# Designing a minibinder for a LytTR domain

A site that combines an exposed strand edge, oily side chains and lysines poses a mixed chemical problem: a binder must satisfy backbone hydrogen bonds and cover nonpolar surface without stranding charges away from water. The target here is a LytTR family DNA-binding domain-containing protein from Bacillaceae. All structures, and all verdicts on binding, are computed rather than measured.

Target sequence: MEIKIDIDPKYEQTAITIQTNEMTSELEKILLCLKNTKTSHIKIFGTKEDQTFILQPSEIDYFYSEDRRTYARTKQSHYEVSMNLTMIQSHLRNHYFARFSKSVVGNVNQIKRFELSFNGNLCVYFHSGHREYVSKKYVKALKEKLLNGGTNE

Starting 88-residue minibinder: GASFTFNVDIDGKTTEYQLRPTPDGDKLVIRMRQDDNAERIISEFFDLVLEVRDRDDFDFDVRVIADFDDDGVVTFVIEVIPKDDDDD

Predicted complex (target, then binder):
């Protein structure tokens, strides 16, 4: 399989063109991977007061675990979600979410400011005004996600 | 006196900054567009964060901030502060 990449500032969106004379099982696997990474329609279902809400990943500042339950924090509210943090990390791996700690998965695209004091953890402030801490163990992974923008793995 | 040295590489020019722990705190402020240079500075800040937290022998505290503006500008602050001396 030959792969060519044409990079130019004139392109406003990414396009993928596949040239083939036949559909193979290898190509079907590649298309499935592309579909899973390109779907902008990923939805997060949250529950609050026995009502179900549909949340876009871009609305969520972070997910957190409390008392064996998992919640999504938005600017206005929080919602219980059925996935645990590990499942959330996998589900949203291409949507700029990174693990901050055992109990938090944060949206890197919503970071307004980060701040470190030497006696504490890295503190992240979101555009919404919410804040969360990043444990030392996860700082390196956050750096990689922030600099790579959650793009090509 | 003790000092903190930080190197900044912008477009191939390296500038060395030295910060001293004064009572008011010595600080470096860099304000720039979010570009490849800013990404390198972010990388250096995270490396500093990891390095400093692994060491117990600093005679001063360092505070590190990166603030991302809506206009595509990032502000970096490095502040060197004397450790508290509770002889008061």
């Amino acid at each position: 399989m030959e792969i060519k990449i044409d990079i130019d500032p004139k392109y406003e969106q990414t396009a993928i063109t596949i040239q083939t004379n036949e559909m193979t099982s290898e190509l079907e696997k590649i298309l499935l991977c592309l579909k899973n990474t390109k779907t902008s329609h990923i939805k997060i279902f949250g529950t609050k007061e026995d009502q179900t809400f549909i949340l876009q990943p871009s609305e969520i500042d972070y997910f957190y675990s409390e008392d064996r339950r998992t919640y999504a924090r938005t600017k206005q509210s929080h919602y219980e979600v059925s996935m645990n943090l590990t499942m959330i990390q996998s589900h949203l791996r291409n949507h700029y979410f990174a693990r901050f700690s055992k109990s938090v998965v944060g949206n890197v695209n919503q970071i307004k400011r980060f701040e470190l004091s030497f006696n504490g953890n890295l503190c992240v402030y979101f555009h919404s005004g919410h804040r969360e801490y990043v444990s030392k163990k996860y700082v390196k992974a956050l750096k990689e996600k922030l600099l790579n923008g959650g793009t090509n793995e | 006196g003790a000092s903190f040295t930080f190197n900044v590489d912008i477009d191939g020019k390296t500038t060395e900054y030295q910060l001293r722990p004064t009572p008011d705190g010595d600080k470096l402020v860099i304000r720039m567009r979010q570009d490849d240079n800013a990404e390198r500075i972010i990388s250096e800040f995270f490396d500093l964060v990891l390095e400093v937290r692994d060491r117990d022998d600093f005679d001063f505290d360092v505070r590190v901030i990166a603030d991302f503006d809506d206009d595509g500008v990032v502000t970096f602050v490095i502040e060197v502060i004397p450790k508290d001396d509770d002889d008061d």

Each design makes substitutions in the incumbent, the best binder so far. The starting binder meets the target mainly through helix 1 and strand 4.

## Design 1

If I42T/V49F/V62T were the only difference from the incumbent, would predicted binding remain the same?

Prediction: No, it would decrease sharply.

On the binder's helix, I42 rests against target L147, whereas T42 only grazes target L146. F49 still meets target L116. On the strand, T62 largely gives up valine's contact with target F118. The polar threonines plausibly cover these oily surfaces poorly, though no substitution is tested alone. The starting design stays.

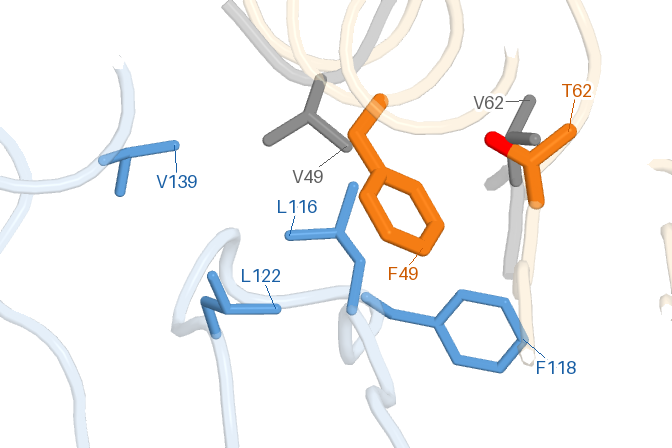
V49F/V62T near target L116, F118 and V139, with old side chains gray, new ones orange and target residues blue. In every panel, a dashed line is a polar contact in that particular model; the text follows the consensus of the predictions, so the two can differ.

## Design 2

Would you expect F46W/V62F/F68E to loosen the binder's hold?

Prediction: Yes, it loosens greatly.

The incumbent's helix sets F46 among target F114, V139, L142, K143 and L146. Its strand lays V62 against target F118, and F68 against target K112 and F114. The variant cannot be placed reliably, so crowding by the larger rings and a misplaced charge are only possible explanations.

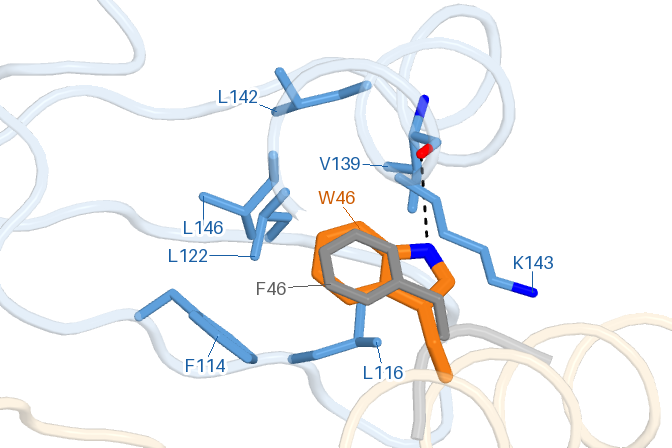
F46W among target F114, V139, K143 and L146.

## Design 3

True or false: R53V/V62M would boost predicted affinity.

Prediction: False; affinity stays about level.

The helix loses R53's hydrogen bond to target N121, but V53 keeps the backbone hydrogen bond to target K136. On the strand, M62 only skims target F118, while binder D61 and R63 pick up that ring, perhaps compensating. The incumbent is retained.

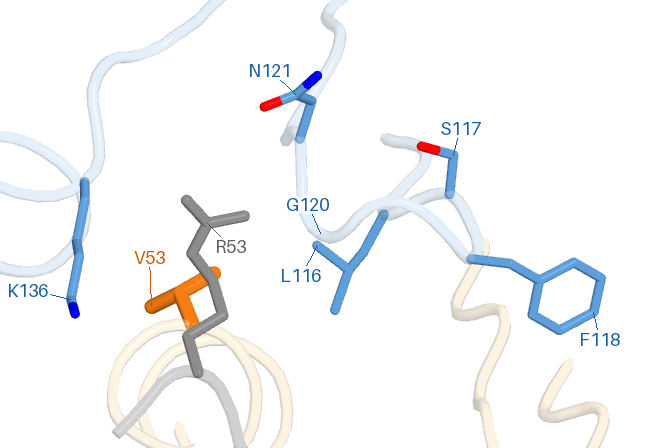
R53V beside target L116, N121 and K136.

## Design 4

Does S43I/F46G/R63L tend to improve or spoil modelled binding?

Prediction: It tends to spoil it, severely.

The helix gives up S43, which hydrogen-bonds to target K143, and the whole F46 ring. The strand gives up R63, the salt-bridge partner of target E115. No trustworthy complex emerges. Glycine could both leave a cavity and destabilize the helix.

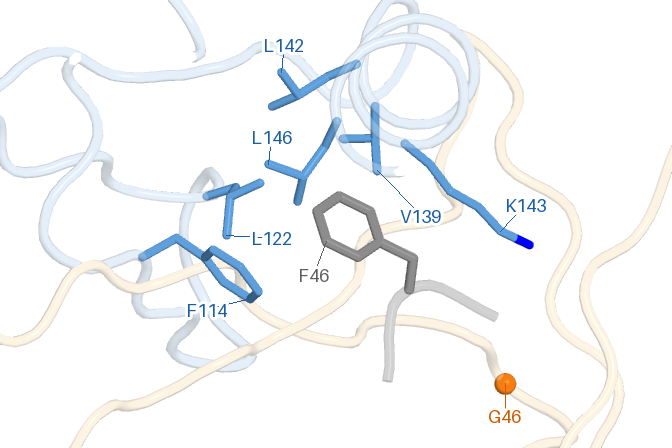
F46G laid onto the earlier design's pose, near target F114, V139 and L146.

## Design 5

How does F46V/D47S change computed binding?

Prediction: It erodes binding heavily.

Valine probably cannot reach as far from the helix into the target's nonpolar patch as phenylalanine, and serine lacks the charge that pairs binder D47 with target K143. The variant's placement is too uncertain to confirm either idea.

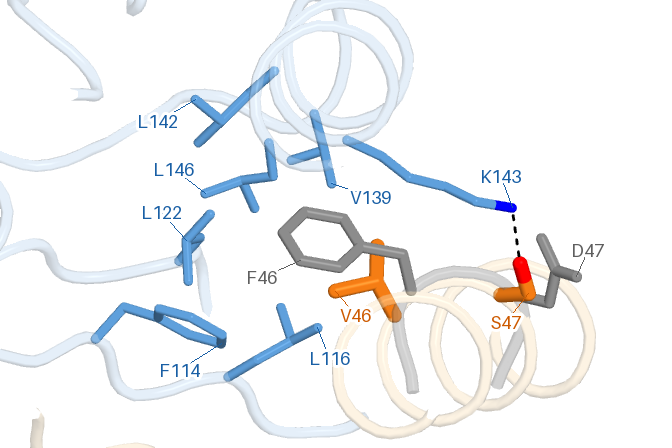
F46V/D47S facing target F114, V139 and K143.

## Design 6

Is the binder expected to bind better with F46L/D61T?

Prediction: No, worse.

Binder L46 keeps target V139 and K143 but loses F114, L142 and L146. On the strand, T61 sits against target F118, which aspartate only brushed. The helix's losses suggest that position 46 needs size and shape as well as hydrophobicity.

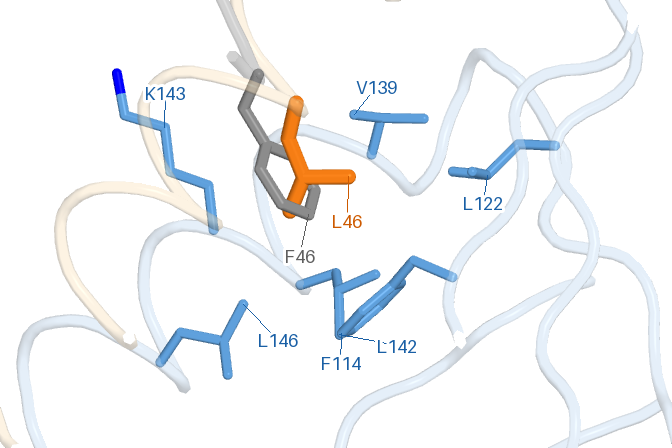
F46L among target F114, V139, L142 and K143.

## Design 7

If S43T/D61E were the only difference from the incumbent, would predicted binding remain the same?

Prediction: No, it would fall steeply.

Both substitutions are conservative. Threonine retains a hydroxyl where the helix hydrogen-bonds to target K143, and glutamate retains the strand's charge near target F118. Yet no dependable binding arrangement appears, and the contacts do not explain why.

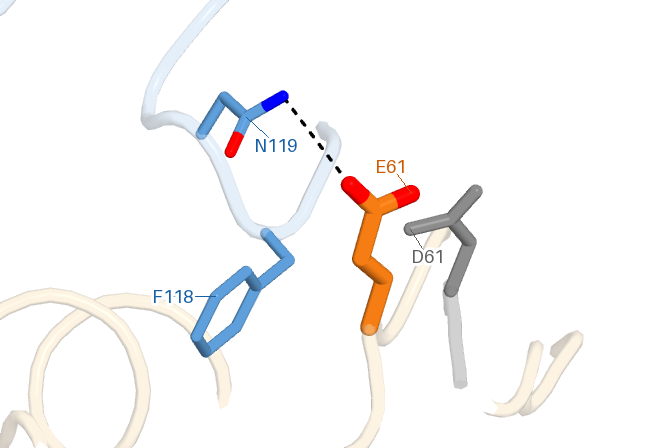
D61E beside target F118 and N119.

## Design 8

Would you expect V49R/D70F to loosen the binder's hold?

Prediction: Yes, it loosens.

On the helix, R49 keeps valine's contact with target L116, reaches F118 and hydrogen-bonds to the target backbone at S117 and G120. In a binder loop, F70 loses aspartate's faint contact with target H127. The cost of stripping water from arginine may outweigh its new bonds.

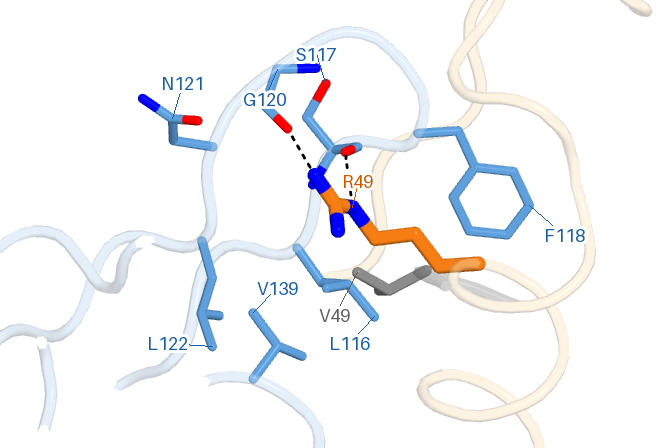
V49R near target L116, S117, F118 and G120.

## Design 9

True or false: E39K/F46Y/F58Y would boost predicted affinity.

Prediction: False; affinity goes down.

Binder Y46 meets target L116 and V139 but loses F114, L142, K143 and L146, perhaps because its hydroxyl suits that oily patch poorly. Earlier in the helix, K39 scarcely reaches glutamate's former partner, target L147, and in the loop Y58 lets go of target F118. The starting design remains the incumbent.

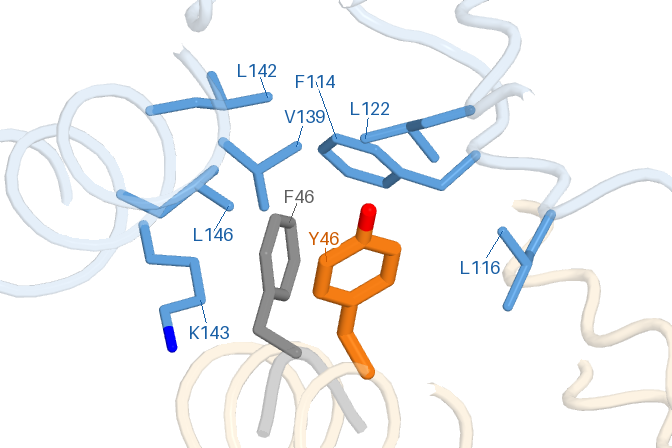
F46Y among target F114, L116 and V139.

## Design 10

Does D36R/V64E tend to improve or spoil modelled binding?

Prediction: It tends to improve it.

On the helix, D36 has no steady partner, whereas R36 lies against target T151 and hydrogen-bonds to it. On the strand, E64 preserves the backbone pairing with target L116 and adds contact with F114, presumably through its methylene groups. Binder D54 loses its salt bridge to target K136. Either substitution could account for the gain, and both carry forward in the new incumbent.

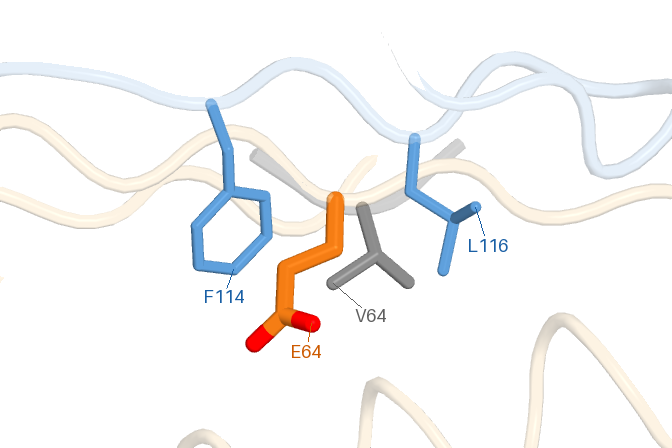
V64E beside target F114 and L116, with the old binder laid onto the new pose.

## Design 11

Briefly, how does R36A/F46A/D67Y change computed binding?

Prediction: It erodes binding drastically.

The alanines remove the helix side chains that reach target T151 and the patch around target F114. On the strand, tyrosine cannot replace D67's salt bridges to target K112 and R113. Any of these losses could matter, and the variant has no reliable placement.

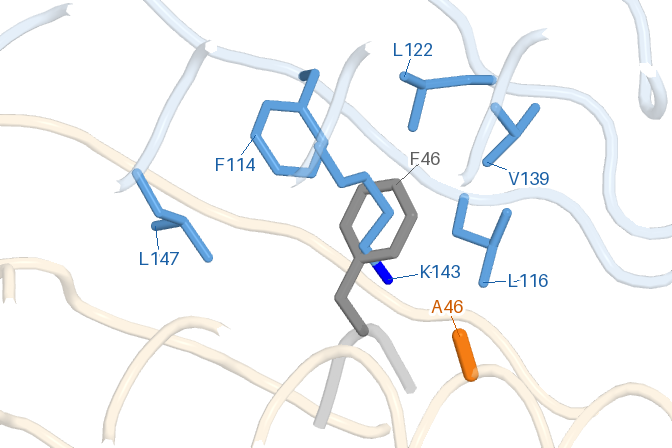
F46A facing target F114, L116, V139 and K143.

## Design 12

Is the binder expected to bind better with D61L/A66I/D67K?

Prediction: No, about the same.

All three lie on the binder's strand. L61 keeps contact with target F118, and I66 keeps both packing and backbone pairing with target F114. K67 still leans on target R113 but forfeits the salt bridges. Added nonpolar bulk may offset the lost charge pairing. None is carried forward from this design.

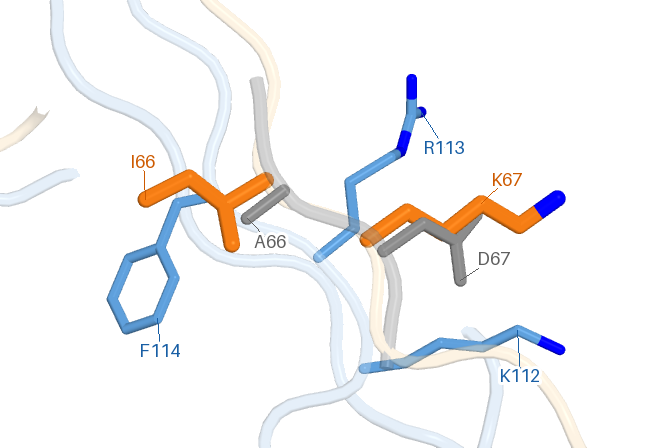
A66I/D67K alongside target K112, R113 and F114.

## Design 13

If F46E/E64K/D70N were the only difference from the incumbent, would predicted binding remain the same?

Prediction: No, it would decrease greatly.

E46 puts a charge on the helix's oily face, K64 reverses the strand's charge beside target F114, and N70 neutralizes a loop residue that grazed target H127. Burying glutamate is a likely obstacle, but there is no credible complex to inspect.

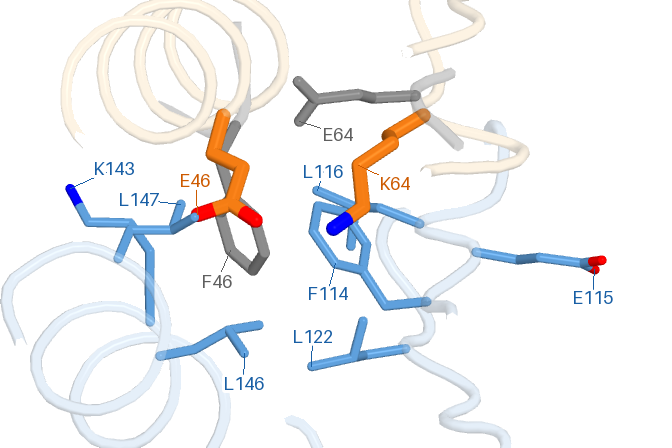
F46E/E64K laid onto the earlier design's pose, near target F114, L116 and K143.

## Design 14

Would you expect D61L/A66V/F68W to loosen the binder's hold?

Prediction: No, it tightens it.

Along the binder's strand, L61 still meets target F118, and V66 still pairs with target F114. W68 keeps the backbone bond to target K112 and the contact with F114, while trading packing against K112 for L146. The larger ring is a plausible contributor, since similar changes at 61 and 66 accompany no net gain in design 12, but its effect is not isolated. This becomes the incumbent.

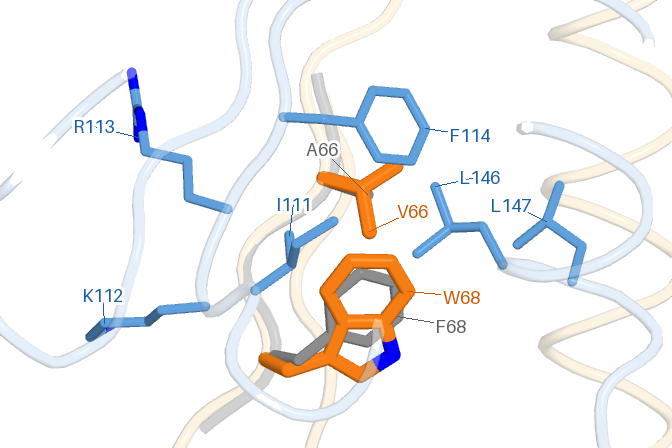
A66V/F68W beside target K112, F114 and L146.

## Design 15

True or false: E39R/F46L would boost predicted affinity.

Prediction: False; affinity goes down.

On the helix, R39 settles against target L147, which E39 only brushed. L46 keeps target F114 and K143 but loses L116 and V139. As in design 6, leucine seems unable to span the patch. The incumbent stands.

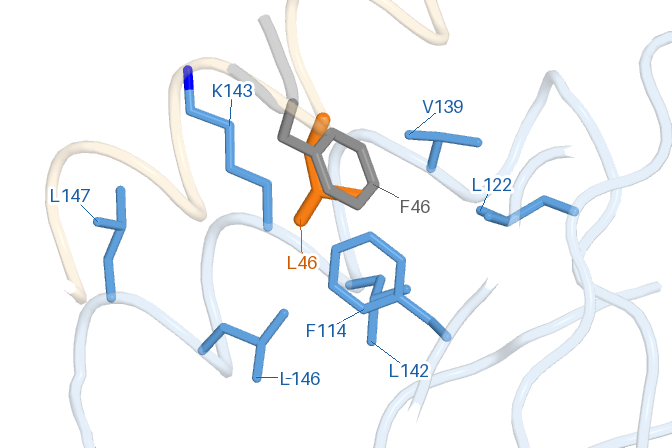
F46L among target F114, V139 and K143.

## The best design

Design 14 is the best overall. It carries D36R/D61L/V64E/A66V/F68W and is predicted to bind far better than the start, with a confidently modelled interface.

Final sequence: GASFTFNVDIDGKTTEYQLRPTPDGDKLVIRMRQDRNAERIISEFFDLVLEVRDRDDFDFLVREIVDWDDDGVVTFVIEVIPKDDDDD

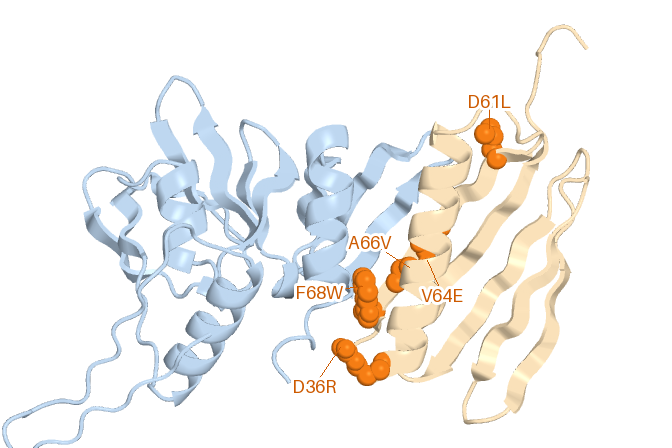
The final complex, with the target pale blue, the binder pale orange and side chains that differ from the start as orange spheres.

## What this target wants

The predictions favor phenylalanine at binder position 46, against target F114, L116, V139 and K143. Every design that replaces it fares worse, although each also carries other substitutions. Around it, the binder's nonpolar I42, V49 and L50 extend the packing, while S43 and D47 give target K143 polar partners.

They also favor a binder strand whose positions 64, 66 and 68 pair with the backbone of target L116, F114 and K112. The best version has glutamate at 64, valine at 66 and a large aromatic at 68, with leucine at 61 against target F118 and aspartates at 67 and 69 beside target K112. Binder R36 arrives with a predicted gain, but its contact with target T151 is not evident in the final interface.

Binder positions 53 and 67 appear to tolerate some change. The predictions argue against shrinking, enlarging or adding polarity to F46 and, more tentatively, against polar or charged side chains at 42, 49, 62 and 68.